# Side-chain replacements in a nanobody against an archaeal nucleotide-binding protein

The target was a nucleotide-binding protein from a Thorarchaeota archaeon.

Target sequence: MVPQIVILDTNILTVPAQFGIDIFEETERELETNIDFVILESVMRELERKFKNSSPAEKQKFRIALDLTNRCRIEKKMDSNNKSSVDEQILEFAKLSHGVIATNDKKLIEQAVSQGLPVLFLRGKKRLQLRGIIN

Starting nanobody, numbered sequentially along the chain: QVKLEESGGGLVQAGGSLRLSCAASGRNFSLYVMGWFRQTPGKERELVAAISLFGVDIHYADSVKGRFTISRDNAKSTVYLQMNSLKPEDTAVYYCAAEYVVTDKKYWGPGTQVTVSS

Predicted structure:
């Protein structure tokens, strides 16, 4: 049984601190299968920069997000020559891996949908909802 | 929690080089800010160099800038200090330090002696 890859971006990782939502449980509930939670190394670097540059009031949000990465696999294969933005890397990895993108970024959601890629997003500040088709 | 162990210290002539290594055991190495401190007898430990989780931010003490280089290899759970152009004033016990970004808890290795002879 091959687990479903779910690719997390920076802004979905801050959802638990902001809204009190367990994004891992919500993903498992919505997809009803075994999940391989993946974070690209470029997303990890972006998260660290946001943590470094955050105000004291915001640092806890990013600490919680960083702590959540312990439950994920860090993927290095998309690294590289860095011509691509973080969002472009997420979209490309989703295509190559048949992954579901988890994000609360409206632009990334729209890009995923326009490319026929399934996306999990926050609905109503309460749950993650799948948009699109897995397969 | 993390357990740290330094290696690579020793005796070297002024102008020489040494490379210190610090092996970390435990989980979540990539969530630790890593650093090197040094201490001479009768003085407090002083920061030598620090490196953030993925190397986005690196700091050096003014006294070592241009001579020392900190780096890390998260896959090997190891941090390094390349020390070039060593001076007798660099003689100290060098300590590896780790700070867990989630709790700000600090951990220290037992230290390694570096002695620079003139």
């Amino acid at each position: 049984m091959v687990p479903q890859i779910v690719i997390l971006d920076t802004n979905i990782l801050t959802v638990p601190a902001q809204f009190g939502i367990d994004i891992f449980e919500e993903t498992e509930r919505e997809l009803e299968t075994n999940i391989d939670f993946v974070i690209l190394e470029s997303v990890m670097r972006e998260l660290e920069r946001k943590f470094k540059n955050s105000s004291p009031a915001e640092k806890q949000k990013f600490r919680i997000a960083l702590d959540l990465t312990n439950r994920c696999r860090i993927e290095k294969k998309m690294d590289s020559n860095n011509k691509s933005s973080v969002d472009e890397q997420i979209l490309e990895f989703a295509k190559l891996s048949h992954g579901v993108i988890a994000t609360n970024d409206k632009k990334l959601i729209e890009q995923a949908v326009s490319q026929g890629l399934p996306v999990l997003f926050l609905r109503g500040k309460k749950r993650l909802q799948l948009r699109g088709i897995i397969n | 929690q993390v357990k740290l162990e330094e290696s690579g210290g020793g005796l070297v002539q002024a102008g020489g080089s040494l490379r210190l290594s610090c092996a970390a055991s435990g989980r979540n190495f990539s969530l630790y800010v890593m650093g090197w401190f040094r201490q001479t007898p009768g003085k407090e430990r002083e920061l030598v160099a620090a490196i953030s989780l993925f190397g986005v931010d690196i700091h050096y003490a003014d006294s070592v800038k241009g001579r020392f280089t900190i780096s890390r290899d998260n896959a090997k759970s190891t941090v390094y200090l390349q020390m070039n152009s060593l001076k007798p004033e660099d003689t100290a016990v060098y300590y590896c330090a780790a700070e867990y970004v989630v709790t700000d808890k600090k951990y220290w290795g037992p230290g390694t002696q570096v002695t620079v002879s003139s």

Every structure described here, and every gain or loss in binding, was a computational estimate rather than a measurement.

## Hydrogen bonds and packing in CDR2 and CDR3

In the first mutant, with lysine in place of the nanobody's Ser52, predicted recognition of the target was far poorer. This CDR2 serine had formed a hydrogen bond with the target's Glu48, and the mutant had no reliable pose. Lysine can pair with glutamate, but it was probably too long for a site that suited a small hydroxyl group.

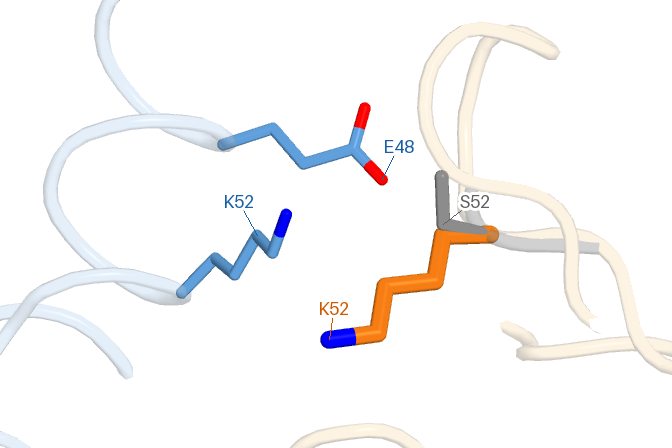
Lysine in place of binder Ser52, overlaid on the earlier pose, with the old side chain gray, the new one orange and target Glu48 and Lys52 blue. In every panel, a dashed line is a polar contact in that particular model; the text goes by what most predictions agree on, which may be fewer bonds.

As far as predicted binding went, alanine in place of Tyr100 was highly detrimental. This CDR3 tyrosine had hydrogen-bonded to the target's Asn70, and without it the nanobody could not be placed with confidence. Alanine removed both the hydroxyl and the ring, so either loss could have been responsible.

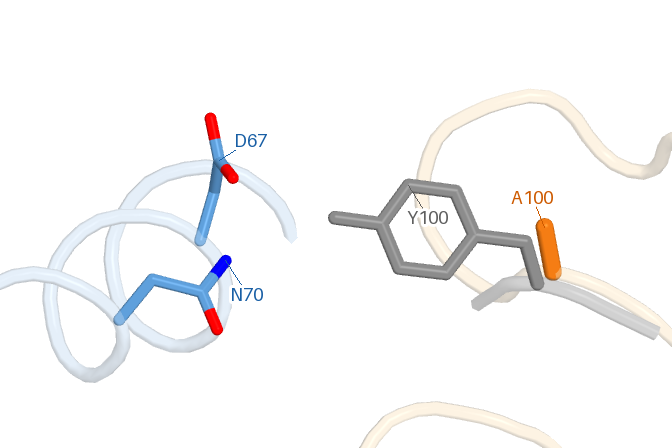
Alanine in place of Tyr100, overlaid on the earlier pose near target Asp67 and Asn70.

Aspartate in place of Leu53 was expected to be very harmful to binding relative to the running best, still the starting design. The leucine had packed against the target's Glu48 and shared a backbone hydrogen bond with it. No convincing complex emerged for the mutant, plausibly because it gave up packing surface and brought two negative charges together.

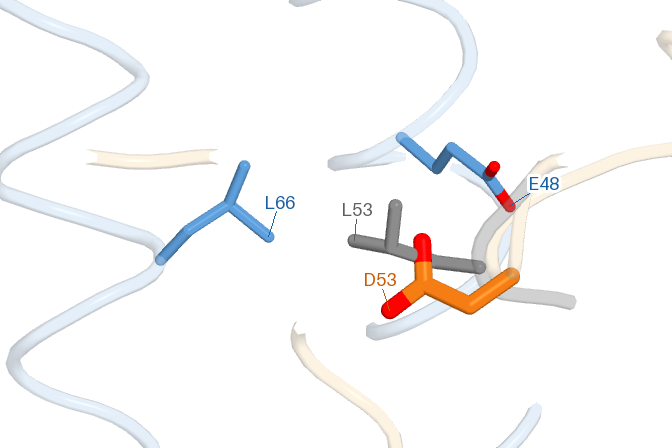
Aspartate in place of Leu53, overlaid on the earlier pose near target Glu48 and Leu66.

## CDR1 beside the target's Asn70 and Ile74

With asparagine in place of Ser30, modelled binding appeared enhanced. Both residues only grazed the target's Ile74, so the contacts did not explain the gain. This mutant became the running best.

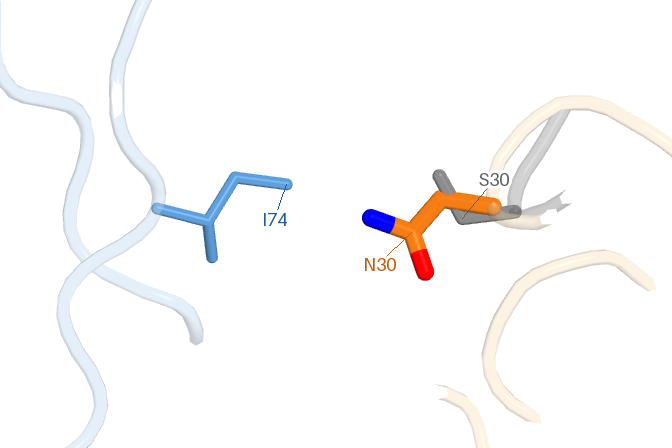
Asparagine in place of Ser30, with target Ile74.

In the mutant with serine in place of Asn28, predicted recognition was better. Asparagine had rested against the target's Asn70, whereas serine formed a hydrogen bond with it. The shorter side chain may have offered its polar group at a more suitable distance. Ser28 was carried forward along with Asn30.

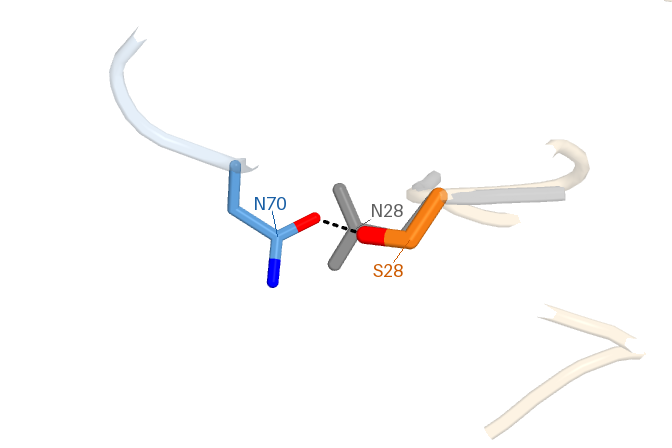
Serine in place of Asn28, with target Asn70.

## CDR2 along the helix bearing the target's Glu48

For computed binding, the combination of asparagine in place of Ser28, phenylalanine in place of Leu53 and tryptophan in place of Phe54 was strongly detrimental. In the running best, Phe54 now lay against the target's Glu41, Met44, Arg45 and Ile74, with a backbone hydrogen bond to Arg45. The mutant, which undid the serine replacement and enlarged two adjacent residues, had no dependable pose. Crowding in CDR2 was possible, but the three effects could not be separated.

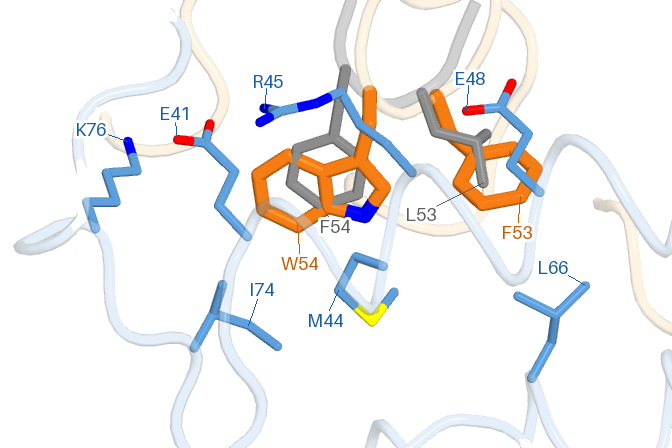
Tryptophan in place of Phe54 and phenylalanine in place of Leu53, with target residues including Met44, Arg45, Glu48 and Leu66.

Glutamine in place of Ser28, isoleucine in place of Phe54 and glutamine in place of Val56 were together predicted to leave binding far below that of the running best. The old residues had supplied the hydrogen bond to target Asn70, the broad aromatic contact around target Met44 and packing against target Arg45, respectively. The mutant's placement was too uncertain to assign new contacts. Losing a flat ring and a compact nonpolar group may have weakened the packing along the helix.

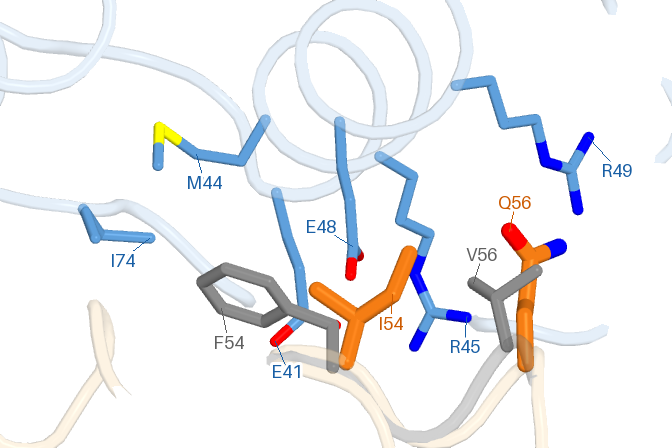
Isoleucine in place of Phe54 and glutamine in place of Val56, overlaid on the earlier pose near target Met44, Arg45, Glu48 and Arg49.

With serine in place of Leu53, proline in place of Asp57 and isoleucine in place of Val102, modelled binding appeared greatly diminished. Leu53 had lain against target Glu48, and Asp57 had formed a salt bridge with target Lys52. Val102 had touched target Asp67 and made a backbone hydrogen bond to target Arg63. No trustworthy pose was found, and lost packing, lost charge or the backbone restriction of proline could each have contributed.

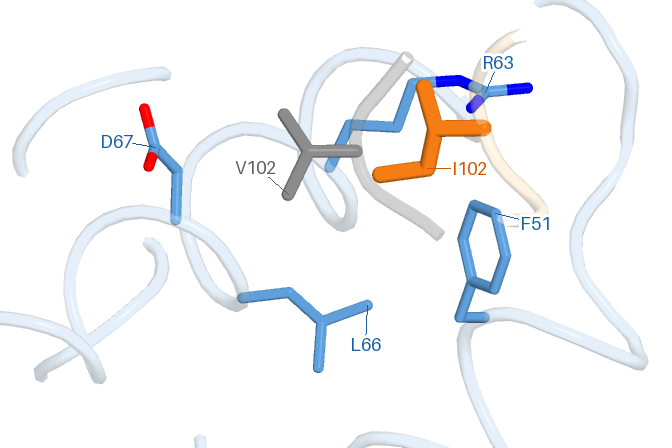
Isoleucine in place of Val102, overlaid on the earlier pose near target Phe51, Arg63, Leu66 and Asp67.

In the mutant with only phenylalanine in place of Leu53, predicted recognition was poorer. The ring kept both the packing and the backbone hydrogen bond with target Glu48, and it also reached target Leu66. However, the neighbouring Phe54 lost its backbone hydrogen bond to target Arg45. The extra bulk may have shifted the loop, costing more than the new contact returned.

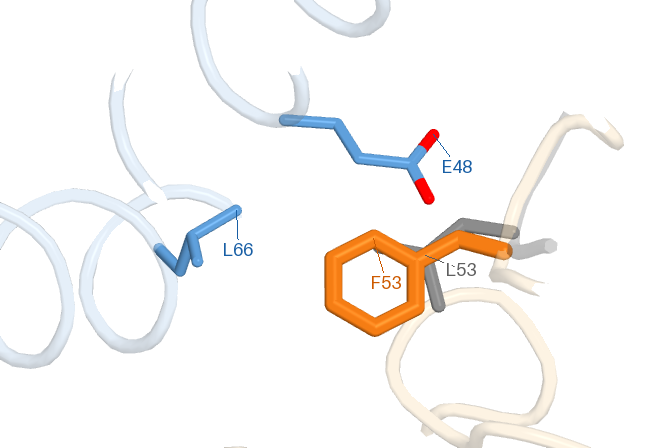
Phenylalanine in place of Leu53, with target Glu48 and Leu66.

As far as computed binding went, alanine in place of Leu53 was severely detrimental. The leucine's contacts with target Glu48 gave way to an ill-defined complex. Since alanine added neither charge nor bulk, the loss suggested that the leucine side chain itself was useful. Alongside aspartate and phenylalanine, it pointed to a preference for a medium-sized hydrophobic residue.

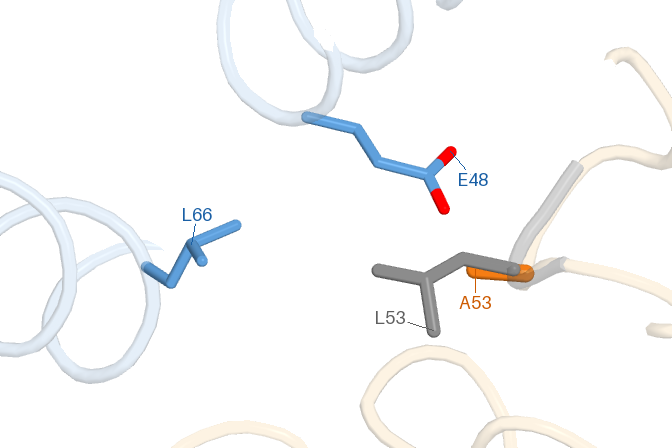
Alanine in place of Leu53, overlaid on the earlier pose near target Glu48 and Leu66.

## CDR2 and CDR3 near the target's Lys52 and Arg63

Tyrosine in place of Phe54, tyrosine in place of Asp57 and threonine in place of Lys105 were together expected to be highly beneficial for binding relative to the running best. Tyr54 kept the packing against target Glu41, Met44 and Arg45, though not Ile74, and its backbone hydrogen bond went to target Glu48 instead of Arg45. Tyr57 traded the salt bridge with target Lys52 for packing, as an aromatic ring can do along the carbon chain of a lysine.

Position 105 made no lasting target contact before or after, although removing its positive charge offset the loss of Asp57's negative one. No single replacement could be given the credit, and all three entered the running best.

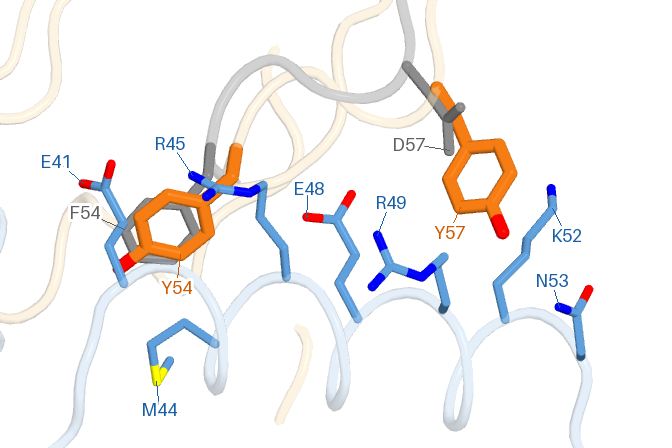
Tyrosines in place of Phe54 and Asp57, with target residues including Glu41, Met44, Arg45, Glu48 and Lys52.

With leucine in place of Gly55, serine in place of Thr103 and glutamate in place of Asp104, predicted binding appeared sharply diminished. Position 55 still only brushed target Glu48, position 103 lost a marginal contact with target Arg63, and Glu104 preserved the salt bridge to that arginine. These small differences did not account for so large a drop. One possibility was that CDR2 needed a backbone shape that glycine adopts more easily than leucine.

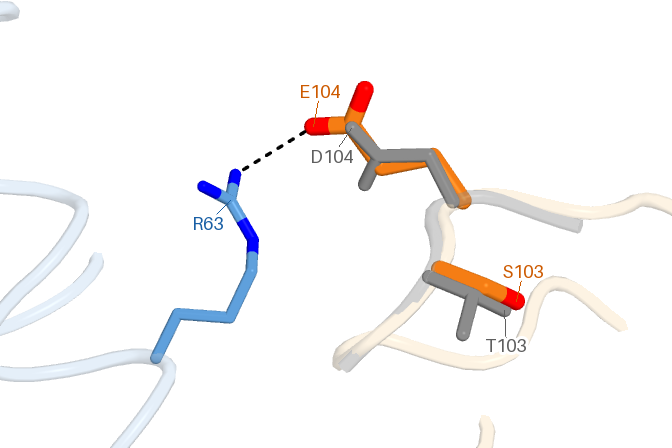
Glutamate in place of Asp104 and serine in place of Thr103, with target Arg63.

## CDR2 over the target's Met44 and Arg45

In the mutant with glycine in place of Tyr54, computed recognition was much poorer. The ring had covered target Glu41, Met44 and Arg45, and without it no clear binding arrangement emerged. Glycine can still make backbone hydrogen bonds, so the likelier causes were the missing side-chain packing and a more flexible loop.

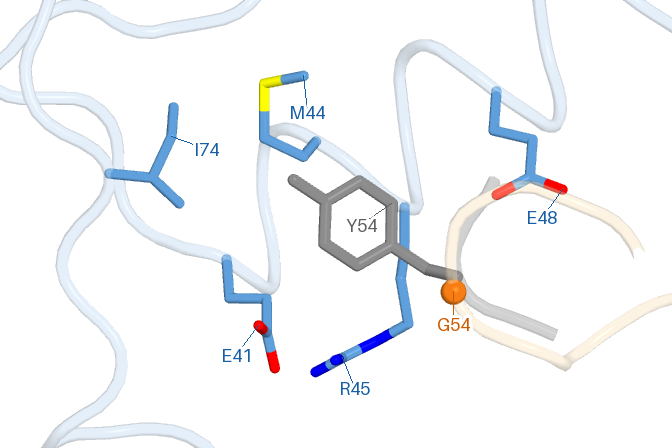
Glycine in place of Tyr54, overlaid on the earlier pose near target Glu41, Met44, Arg45 and Glu48.

For predicted binding, lysine in place of Tyr54, threonine in place of Val56 and histidine in place of Tyr57 were jointly very detrimental. Val56 had nestled against target Arg45, Glu48 and Arg49, with the tyrosines covering the helix on either side. The mutant could not be positioned reliably. All three replacements increased polarity, which suggested that this helix, despite its many charges, favored packing against the nonpolar parts of its side chains.

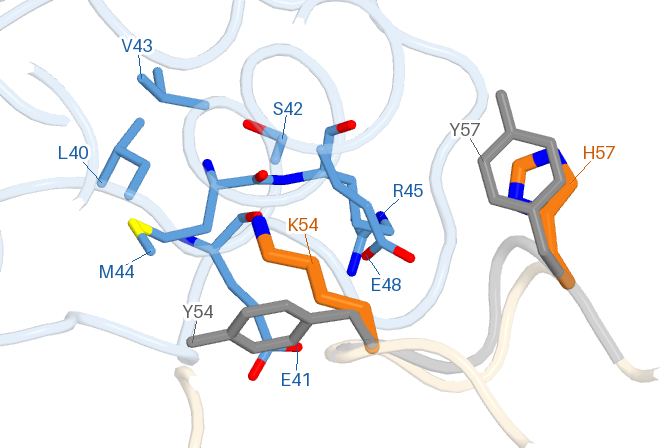
Lysine in place of Tyr54 and histidine in place of Tyr57, overlaid on the earlier pose with target residues including Glu41, Met44, Arg45 and Glu48.

## The loops around the target's Leu66 and Asn70

Proline in place of Ser28, serine in place of Asn30 and glycine in place of Leu53 were together expected to bind far less well than the running best. Proline lost the hydrogen bond to target Asn70 and scarcely reached that residue. Position 30 exchanged a faint contact with target Met44 for one with Glu48. Gly53 kept the backbone hydrogen bond to target Glu48 but lost the packing, while Tyr54 gained packing there. The result agreed with the earlier preferences at these positions without showing which mattered most.

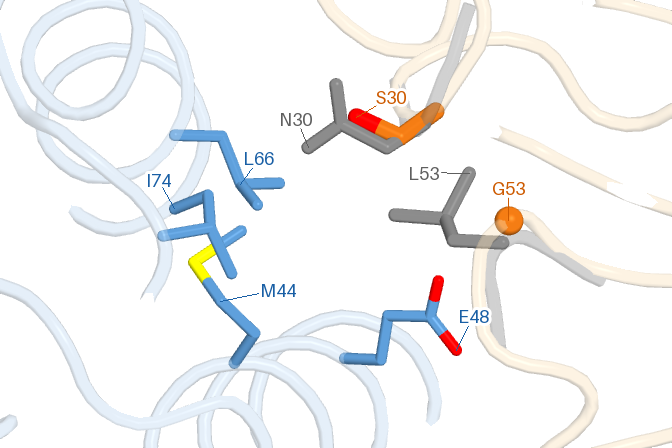
Glycine in place of Leu53 and serine in place of Asn30, with target Met44, Glu48, Leu66 and Ile74.

With arginine in place of Ser28, modelled binding appeared diminished. Arginine leaned against target Asn70 without hydrogen-bonding to it, much as the original asparagine had. Both can donate hydrogen bonds, so serine's advantage probably lay in its size and geometry.

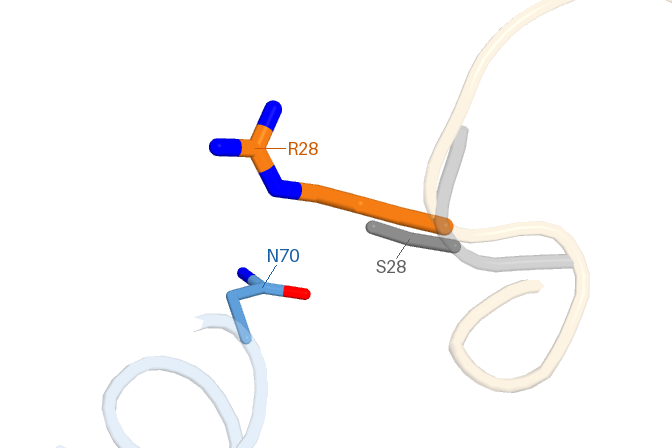
Arginine in place of Ser28, with target Asn70.

In the mutant with tryptophan in place of Val101, predicted recognition was poorer. Tryptophan retained valine's packing against target Phe51 and Leu66 and its backbone hydrogen bond to target Arg63, and it also reached target Glu48. Elsewhere, Leu53 lost its backbone hydrogen bond to that glutamate, and Asp104 lost its salt bridge to the arginine. The large ring seemed to have gained its contact by disturbing two loops.

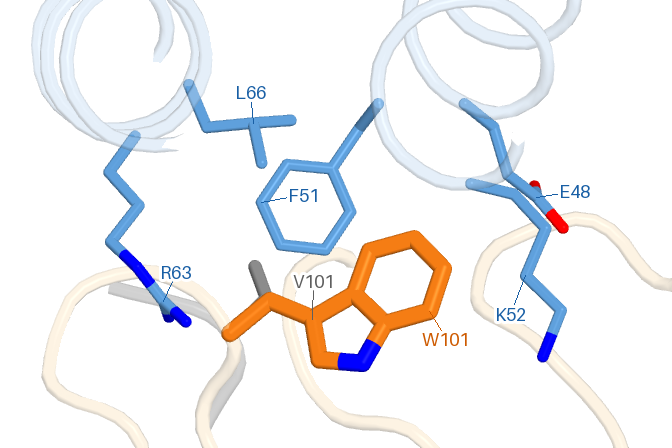
Tryptophan in place of Val101, with target Glu48, Phe51, Lys52, Arg63 and Leu66.

## The interface as a whole

The best design carried serine in place of Asn28, asparagine in place of Ser30, tyrosines in place of Phe54 and Asp57, and threonine in place of Lys105. It was predicted to bind far better than the starting nanobody, and its interface was modelled with confidence.

Final sequence: QVKLEESGGGLVQAGGSLRLSCAASGRSFNLYVMGWFRQTPGKERELVAAISLYGVYIHYADSVKGRFTISRDNAKSTVYLQMNSLKPEDTAVYYCAAEYVVTDTKYWGPGTQVTVSS

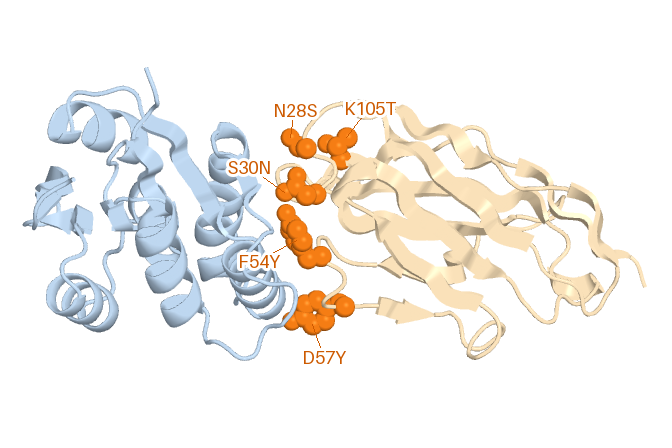
The final complex, with the target pale blue, the binder pale orange and the side chains that differ from the start as orange spheres.

The predictions favored a CDR2 fitted closely to the target helix around Glu48. That meant a small hydrogen-bonding serine at binder position 52, a medium-sized hydrophobic leucine at 53 and an aromatic ring at 54 over target Glu41, Met44 and Arg45. Gly55, Val56, Tyr57 and the choice of tyrosine at 54 were supported only by mutants with several replacements.

In CDR1, the predictions favored serine at 28 for its hydrogen bond to target Asn70, and asparagine at 30 for reasons the contacts left unclear. In CDR3, they favored tyrosine at 100, also bonded to Asn70, and a compact valine at 101 against target Phe51 and Leu66. The best design also kept Val102 against target Asp67 and Asp104 paired with target Arg63, though neither was tested alone.

The predictions argued against lysine at binder position 52, an acidic or very small residue at 53, and stripping the ring from 54 or 100. They also disfavored extra bulk at 28, 53 and 101. At the latter two, a larger side chain touched more of the target, but polar interactions elsewhere were lost and predicted binding fell.